Editing an antibody Fv against a Nocardia HTH domain-containing protein

The target, an HTH domain-containing protein from Nocardia: MALTETKAKVLGALAESERRLTVRELSELTELSERVADQDAAELERSGLAQGNGRGYRITGAGRALASKPVYREYGR

The starting Fv, with heavy and light chains each numbered sequentially: VH: QVQLVESGGGVVQPGRSLRLSCAASGFTLSDYGMHWVRQAPGKGLEWVAVIISDDGRTSYIESVKGRFTISRDNSKNTLYLQMNSLRVEDTAVYYCALLGFGIIIGGDNWGQGTLVTVSS VL: DVVMTQSPLSLAVTLGQPASISCRSTQSVKDSLGKSRLNWFQQRPGQSPRRLIYKVSNRDSGVPDRFSGSESGTDFTLKISRVEAEDVGLYYCMQSRGGSATFGQGTKVEIK

Structure prediction before any mutation:
């Protein structure tokens, strides 16, 4: 699955976190607008790469596997 | 290809106003935090302002608060800096910048700058 | 307010010799994931700035591997292992924690 730049940024932030991240935290960490961070996190969830609830998003096992590929690994560093 | 082009600089007297524009191409400007950075002649870089969210979440360096307003027009993919009550110390080249990191659209991007000279 | 202080402010280096620039912050610049949001920029004469390094030690695309960055607490260092003629210019550290930013004063690198 090929990610857009903004989704790669969001996935990278989730991959580096041990905890759920709110949309506001994702926006701050990725320097994306809250609208884009929210849209991207929701799309990652629909793709099974993230899992969300009322407290924020976390990465899934599938998401972590994708984030570990060379092209995406740089976004989590 | 990402490109940022500043315009609107010029020579003005203290107390006057200018509006700077930054036309963005190759990306959707409203998706990212956008910054203004200035550089007085012969001096270093000074961060001025950022706009991050669609609801206008902004931050400014203390010396321009209340005088400068960062904004954007999403339909024109353009960032603005409204500069009111200009002072001589506001004289600088003003850059707009996309300071985010990434591989797909590049790391960061700066415009060429636009010169604002405030003098009597 | 976070203050970023660079040293030296001016540096004359012989071609092929190493250069080292320091930057100190008055506060932690770590984001909510514990990563220091410390960047290094280069501004060649007559040009707009460009980022060399983000989050302390990550080189941007196209930046030669002779540039490296490191941290110790709130102290940050940019090293150029072998200075080349094209490295002449101004170098800035910048913290970007929390979305806003602060630049250091700049370091002018010249060939002597």
């Amino acid at each position: 699955m090929a990610l857009t730049e903004t989704k790669a940024k969001v996935l990278g932030a989730l991959a580096e976190s041990e905890r759920r991240l709110t949309v506001r935290e994702l926006s701050e960490l990725t320097e994306l607008s809250e609208r884009v961070a929210d849209q991207d996190a929701a799309e990652l969830e629909r793709s099974g790469l993230a899992q969300g609830n009322g407290r924020g998003y976390r990465i899934t096992g599938a998401g972590r596997a994708l984030a570990s590929k060379p092209v995406y690994r740089e976004y989590g560093r | 290809q990402v490109q940022l082009v500043e315009s609107g600089g010029g020579v003005v007297q203290p107390g006057r106003s200018l509006r700077l524009s930054c036309a963005a191409s190759g990306f959707t400007l409203s998706d990212y935090g956008m910054h203004w950075v200035r550089q007085a002649p012969g001096k270093g870089l000074e961060w001025v302002a950022v706009i991050i969210s669609d609801d206008g979440r902004t931050s400014y360096i203390e010396s321009v608060k209340g005088r400068f307003t960062i904004s954007r027009d999403n339909s024109k993919n353009t960032l603005y800096l409204q500069m009111n009550s200009l002072r001589v110390e506001d004289t600088a080249v003003y850059y707009c910048a996309l300071l985010g990191f990434g591989i797909i659209i590049g790391g960061d991007n700066w415009g060429q700058g636009t010169l604002v000279t405030v003098s009597s | 307010d976070v203050v970023m202080t660079q040293s030296p402010l001016s540096l004359a280096v012989t071609l092929g010799q190493p250069a080292s620039i320091s930057c100190r912050s008055t506060q932690s610049v770590k984001d909510s994931l514990g990563k220091s949001r410390l960047n290094w920029f280069q501004q060649r004469p007559g040009q707009s700035p460009r980022r060399l390094i983000y989050k302390v030690s990550n080189r941007d695309s196209g930046v030669p591997d002779r540039f490296s960055g490191s941290e110790s607490g709130t102290d940050f260092t940019l090293k150029i292992s072998r200075v080349e003629a094209e490295d002449v210019g101004l170098y800035y550290c910048m913290q970007s924690r929390g979305g806003s930013a602060t630049f250091g004063q700049g370091t002018k690198v010249e060939i002597k």

Every structure and effect described here comes from computational prediction, and none has been confirmed by experiment.

1. Heavy I52N changes a CDR-H2 isoleucine that only grazes target S27, L32 and S33. The result is a large predicted loss against the starting design, which remains the template, the best design so far. The mutant cannot be placed reliably on the target. Such faint contacts do not explain the loss, though isoleucine may support the loop's shape.

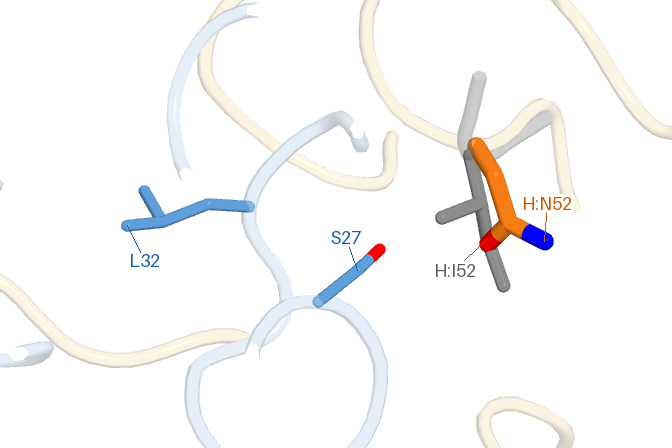
Heavy I52N overlaid on the template's pose near target S27 and L32, with the old side chain gray, the new one orange and target residues blue. These views use one predicted model apiece and draw its polar contacts as dashes; a bond that most other predictions lack is treated as absent in the text.

2. Light D31Y replaces a CDR-L1 aspartate that rests against target L29. This is predicted to weaken binding greatly, and the edit is dropped. No dependable pose emerges. A ring might seem a good partner for leucine, but there may be too little room, or the loop may need aspartate.

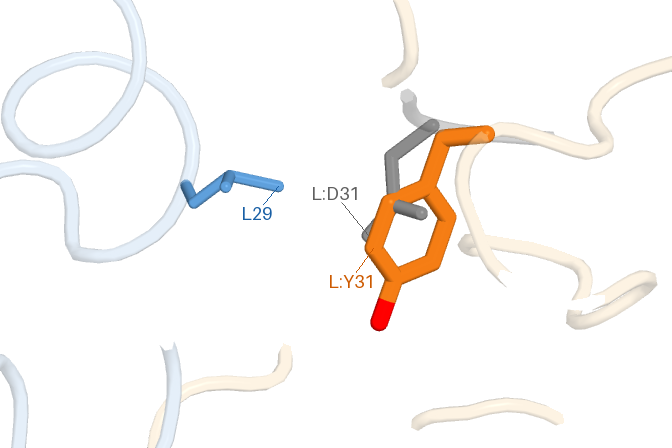
Light D31Y overlaid on the template's pose beside target L29.

3. Heavy G33K and heavy F101T come together. In CDR-H1, G33 makes a backbone-to-backbone hydrogen bond with target E31; in CDR-H3, F101 bonds to target K9 through its backbone and leans on target Y75. Predicted binding is essentially unchanged, so the template stays. Heavy K33 keeps the backbone bond, lies against target E31 and bonds to the backbone of target S27, while heavy T101 only brushes target K9 and E31. A gain may be offsetting a loss.

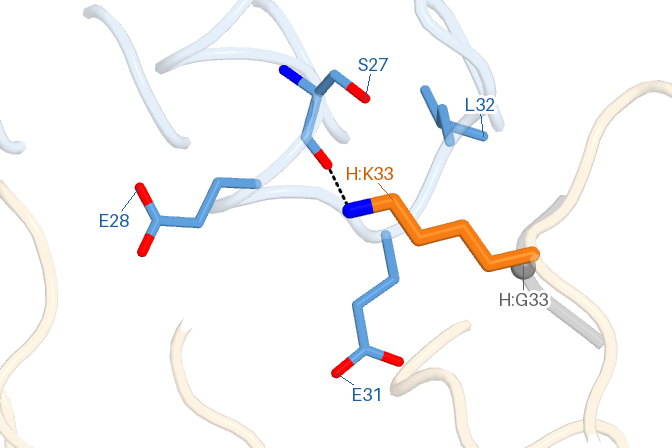
Heavy G33K with target S27, E28, E31 and L32.

4. Heavy I103Y is paired with light L33K. Heavy I103 sits against target E74 and Y75, with a backbone hydrogen bond to Y75; light L33, in CDR-L1, lies against target E16, S17 and L29. The pair brings a large predicted loss and is discarded. The pose is uncertain. Both edits disturb hydrophobic side chains at the interface, and either could be responsible.

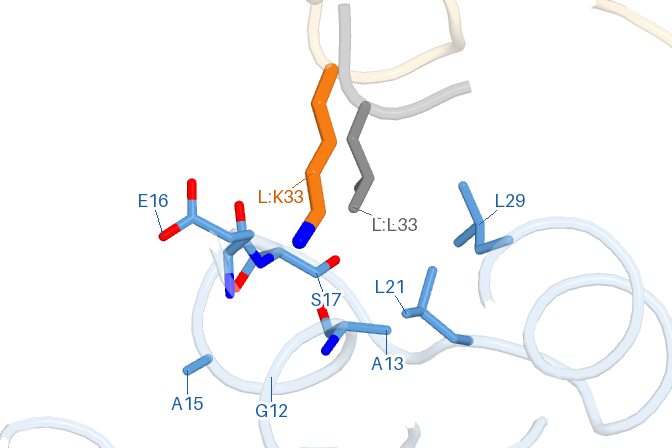
Light L33K overlaid on the template's pose near target E16, S17, L21 and L29.

5. Heavy G33D puts an acid on the glycine whose backbone pairs with target E31. Binding is predicted to weaken sharply, and glycine stays. The model finds no convincing placement. Since lysine was accommodated here in mutant 3, repulsion from target E31 is a likelier cause than size.

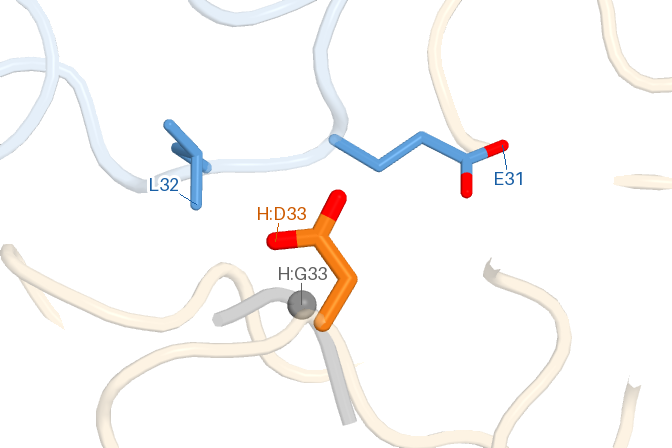
Heavy G33D beside target E31 and L32.

6. Heavy R57Y removes a CDR-H2 arginine that forms a salt bridge with target E34 and a hydrogen bond with target S27, while sitting near the like-charged target R24. A large predicted loss rules it out. The mutant has no trustworthy pose, which suggests that the salt bridge is worth more than any relief from repulsion.

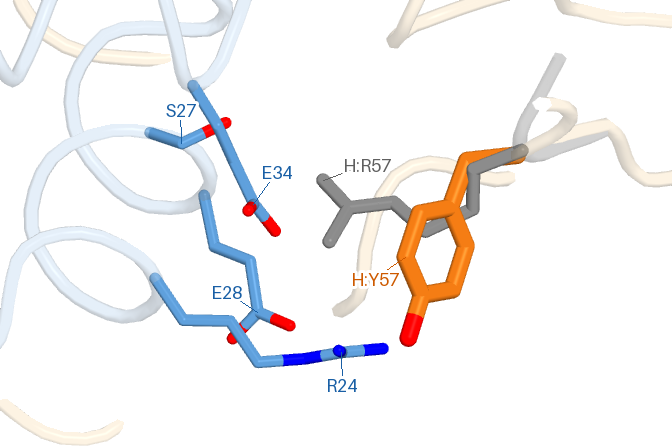
Heavy R57Y overlaid on the template's pose among target R24, S27, E28 and E34.

7. Heavy Y32Q accompanies heavy I104N. The CDR-H1 tyrosine nestles against target T6 and L32; the CDR-H3 isoleucine contacts target E5 and makes backbone hydrogen bonds to target E5 and Y75. Together they are predicted to weaken binding, and neither is kept. The placement is unreliable. Both remove nonpolar surface, a plausible cost that cannot be divided between them.

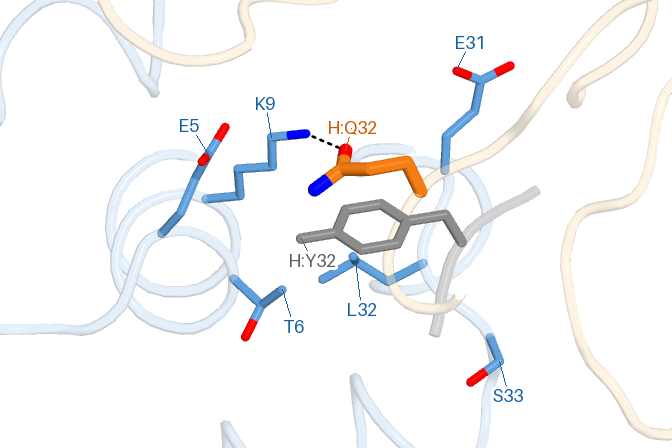
Heavy Y32Q with nearby target residues including T6, K9 and L32.

8. Heavy Y32D changes only the tyrosine lying against target T6 and L32. The predicted loss is large, and the template holds. No firm pose is found. Aspartate probably cannot replace the ring's packing, and it brings negative charge near target E5 and E31.

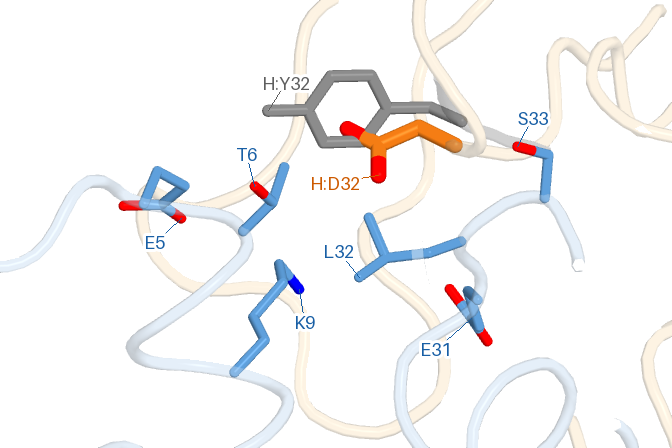
Heavy Y32D overlaid on the template's pose near target E5, T6, E31 and L32.

9. Light D31F returns to the aspartate beside target L29. It is predicted to weaken binding severely and is set aside. Again the complex is poorly defined. Phenylalanine fares like tyrosine, so the trouble is probably the ring's bulk or the missing aspartate, rather than tyrosine's hydroxyl.

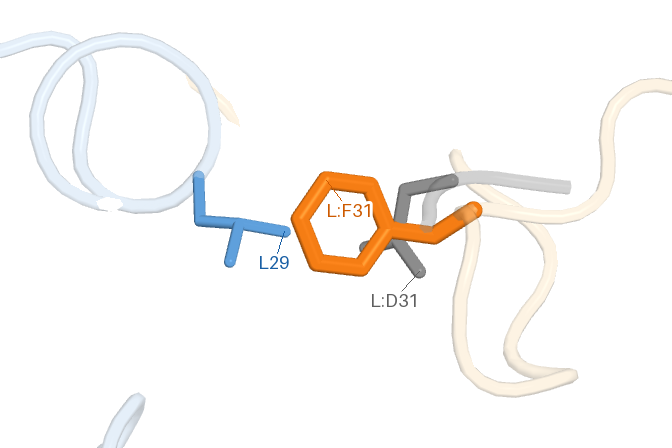
Light D31F overlaid on the template's pose beside target L29.

10. Heavy S30Y and heavy R57L change a CDR-H1 serine that skims target S33 and R35, and the arginine that bridges to target E34. The outcome is a large predicted loss, so both are dropped. The pose is unresolved. Losing the salt bridge would fit mutant 6, but the new tyrosine may also contribute.

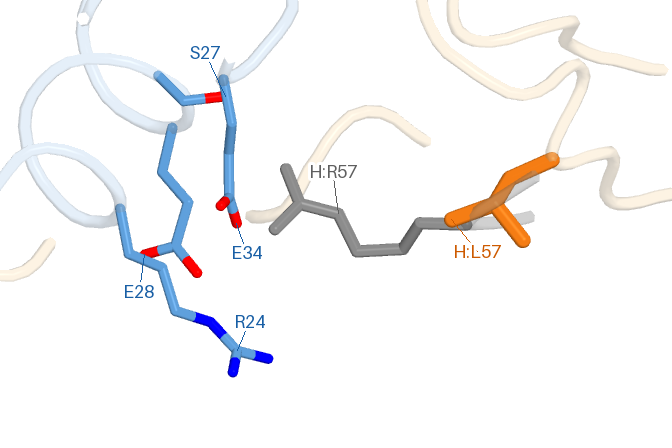
Heavy R57L among target R24, S27, E28 and E34.

11. Light Y54R changes a framework tyrosine, just before CDR-L2, that has only marginal contact with target E74. This gives a predicted gain, and the mutant becomes the template. The arginine itself merely grazes target R77. Elsewhere, salt bridges appear from heavy R57 to target E28 and from light R37 to target E31, while light K55 stops resting on target R77. The benefit may be indirect, or may reflect added positive charge near acidic target residues.

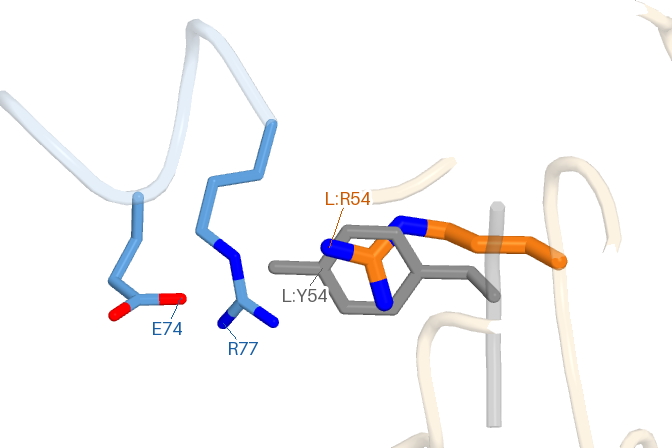
Light Y54R with target E74 and R77.

12. Heavy I104L swaps in an isomer at a residue that lies against target E5 and bonds to it through the backbone. Binding is predicted to weaken, so isoleucine stays. Leucine holds no consistent target contact. Heavy I105 also loses its backbone bond to target E5 and heavy R57 its bridge to target E28, although light N58 settles against target R77. Isoleucine's branching close to the backbone may help shape this loop.

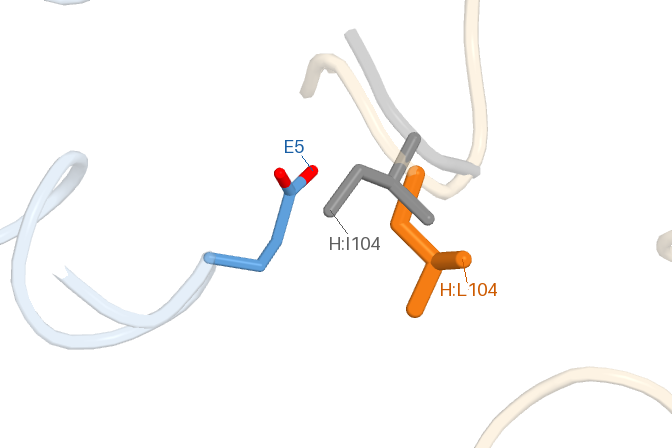
Heavy I104L beside target E5.

13. Heavy G102L and light G98N replace two glycines, one in CDR-H3 faintly touching target E5 and Y75, the other in CDR-L3 faintly touching target E28. The pair is predicted to strengthen binding, and both edits enter the template. Heavy L102 now lies against target E5, while light N98 makes no lasting contact. Heavy I104 gains packing and a backbone bond with target Y75, and heavy Y32 meets target T6. Contacts with target E28, E25 and L21 are lost from heavy R57, light S32 and light L33, respectively. A snugger CDR-H3 is a plausible reason, but neither edit is tested alone.

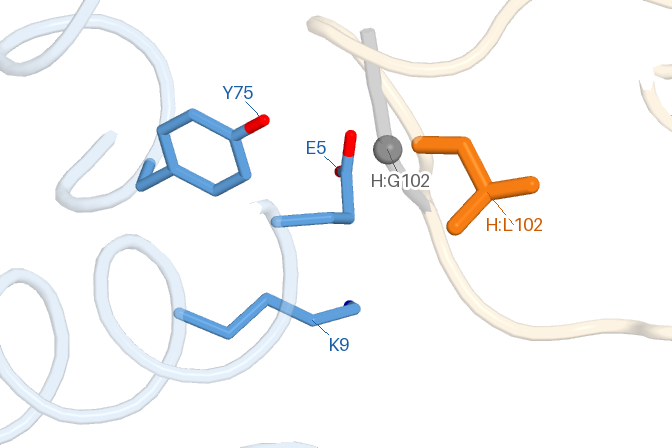
Heavy G102L with target E5, K9 and Y75.

14. Light S96V alters a CDR-L3 serine at the fringe of target E31. A large predicted loss follows, and serine is retained. The mutant has no credible placement. So slight a contact explains little; perhaps a branched, nonpolar side chain crowds the loop.

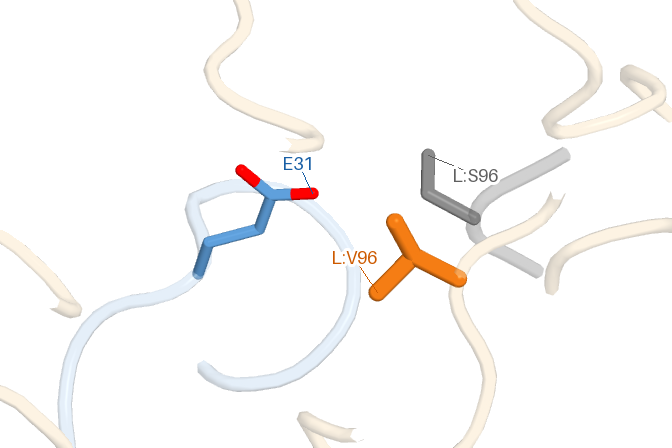
Light S96V beside target E31.

15. Heavy L102G and heavy I103G strip two neighboring side chains. L102 rests on target E5, and I103 contacts target E74 and Y75 while bonding to target E5 through its backbone. This is predicted to weaken binding greatly, and the template stands. Both glycines only skim the target, and heavy I104 loses its backbone bond to target E5. New contacts from light R54 and K55 to target G76 and R77 do not compensate. Lost packing and a floppier loop are likely causes.

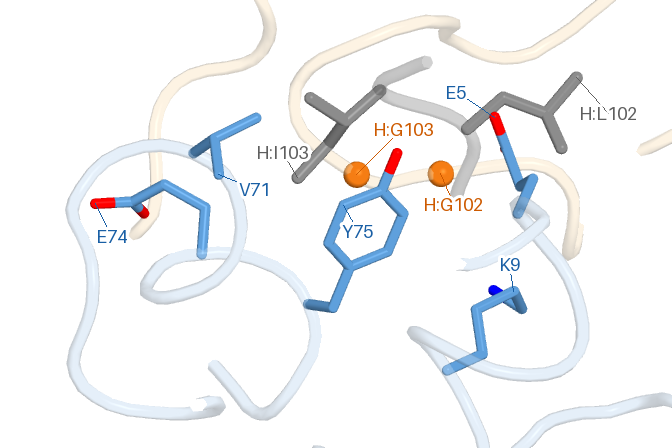
Heavy L102G and I103G with target E5, K9, V71, E74 and Y75.

16. Heavy I103F puts a ring in place of the isoleucine against target E74 and Y75. It yields a predicted loss and is not carried forward. Phenylalanine keeps that packing and the backbone bond to target E5, and even adds one to target Y75. These contacts do not explain the result, a reminder that more contacts need not mean a better fit.

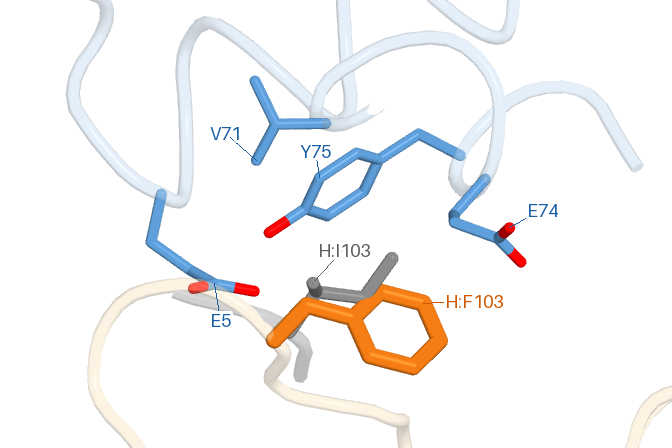
Heavy I103F with target E5, V71, E74 and Y75.

17. Heavy G33Y revisits the glycine whose backbone bonds to target E31. The edit brings a predicted gain and joins the template. Tyrosine preserves that bond, lies against target E31 and L32, and hydrogen-bonds to both the side chain and the backbone of target S27. It seems to fill available space, reaching S27 as lysine did and avoiding aspartate's negative charge.

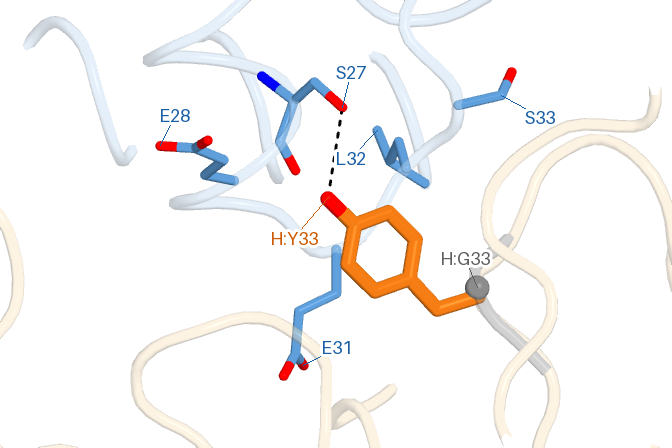
Heavy G33Y with target S27, E28, E31, L32 and S33.

18. Heavy R57Y is tried on the updated template, where the arginine still bridges to target E34 and sits near target R24. The predicted loss is large, and arginine stays. The Fv adopts a different pose, with the tyrosine against target G61 and R64. Together with mutant 6, this suggests that the arginine helps anchor the original placement.

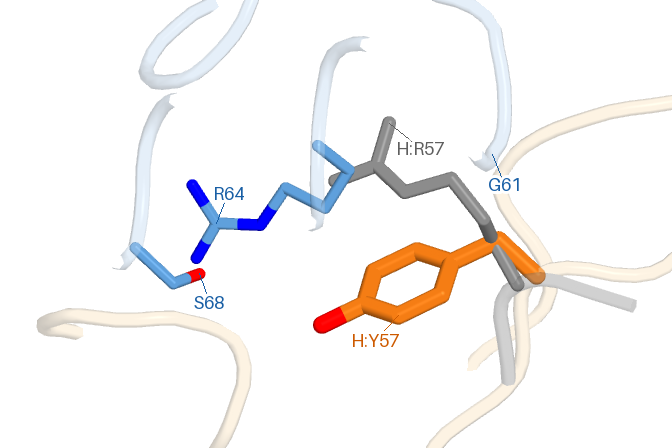
Heavy R57Y near target G61, R64 and S68, with the template overlaid on the new pose.

The best design overall is mutant 17, carrying heavy G33Y and G102L with light Y54R and G98N. It shows a large predicted gain over the start, and its interface is modelled with confidence. Here light R54 forms a salt bridge with target E74 and bonds to its backbone, contacts not seen when the edit was introduced.

The final sequence: VH: QVQLVESGGGVVQPGRSLRLSCAASGFTLSDYYMHWVRQAPGKGLEWVAVIISDDGRTSYIESVKGRFTISRDNSKNTLYLQMNSLRVEDTAVYYCALLGFLIIIGGDNWGQGTLVTVSS VL: DVVMTQSPLSLAVTLGQPASISCRSTQSVKDSLGKSRLNWFQQRPGQSPRRLIRKVSNRDSGVPDRFSGSESGTDFTLKISRVEAEDVGLYYCMQSRNGSATFGQGTKVEIK

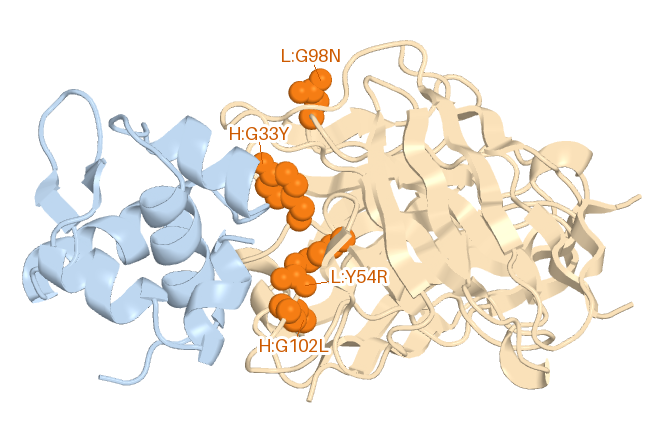
The whole final complex, with the target pale blue, the binder pale orange and side chains that differ from the start as orange spheres.

The predictions favor a binder that covers the helical target residues E5, E74 and Y75 with aliphatic side chains and backbone hydrogen bonds, as heavy 102 to 105 do. Isoleucine is preferred over phenylalanine at heavy 103 and over leucine at heavy 104. Around the target loop at E31 to S33, they favor tyrosine at heavy 32 and 33, one to cover target T6 and L32 and the other to reach target S27.

Charged partners complete the modelled interface. Arginine at heavy 57, facing target E34, is the best supported, and arginine is also favored at light 54, near target E74. Light R37 and K35 pair with target E31 and E16, and heavy D31 with target R35, although these three positions are never varied.

The predictions argue against aspartate at heavy 32 or 33, aromatic rings at light 31, and glycines at both heavy 102 and 103. They also favor leaving heavy I52 and light S96 in place, since residues that hardly reach the target can still matter.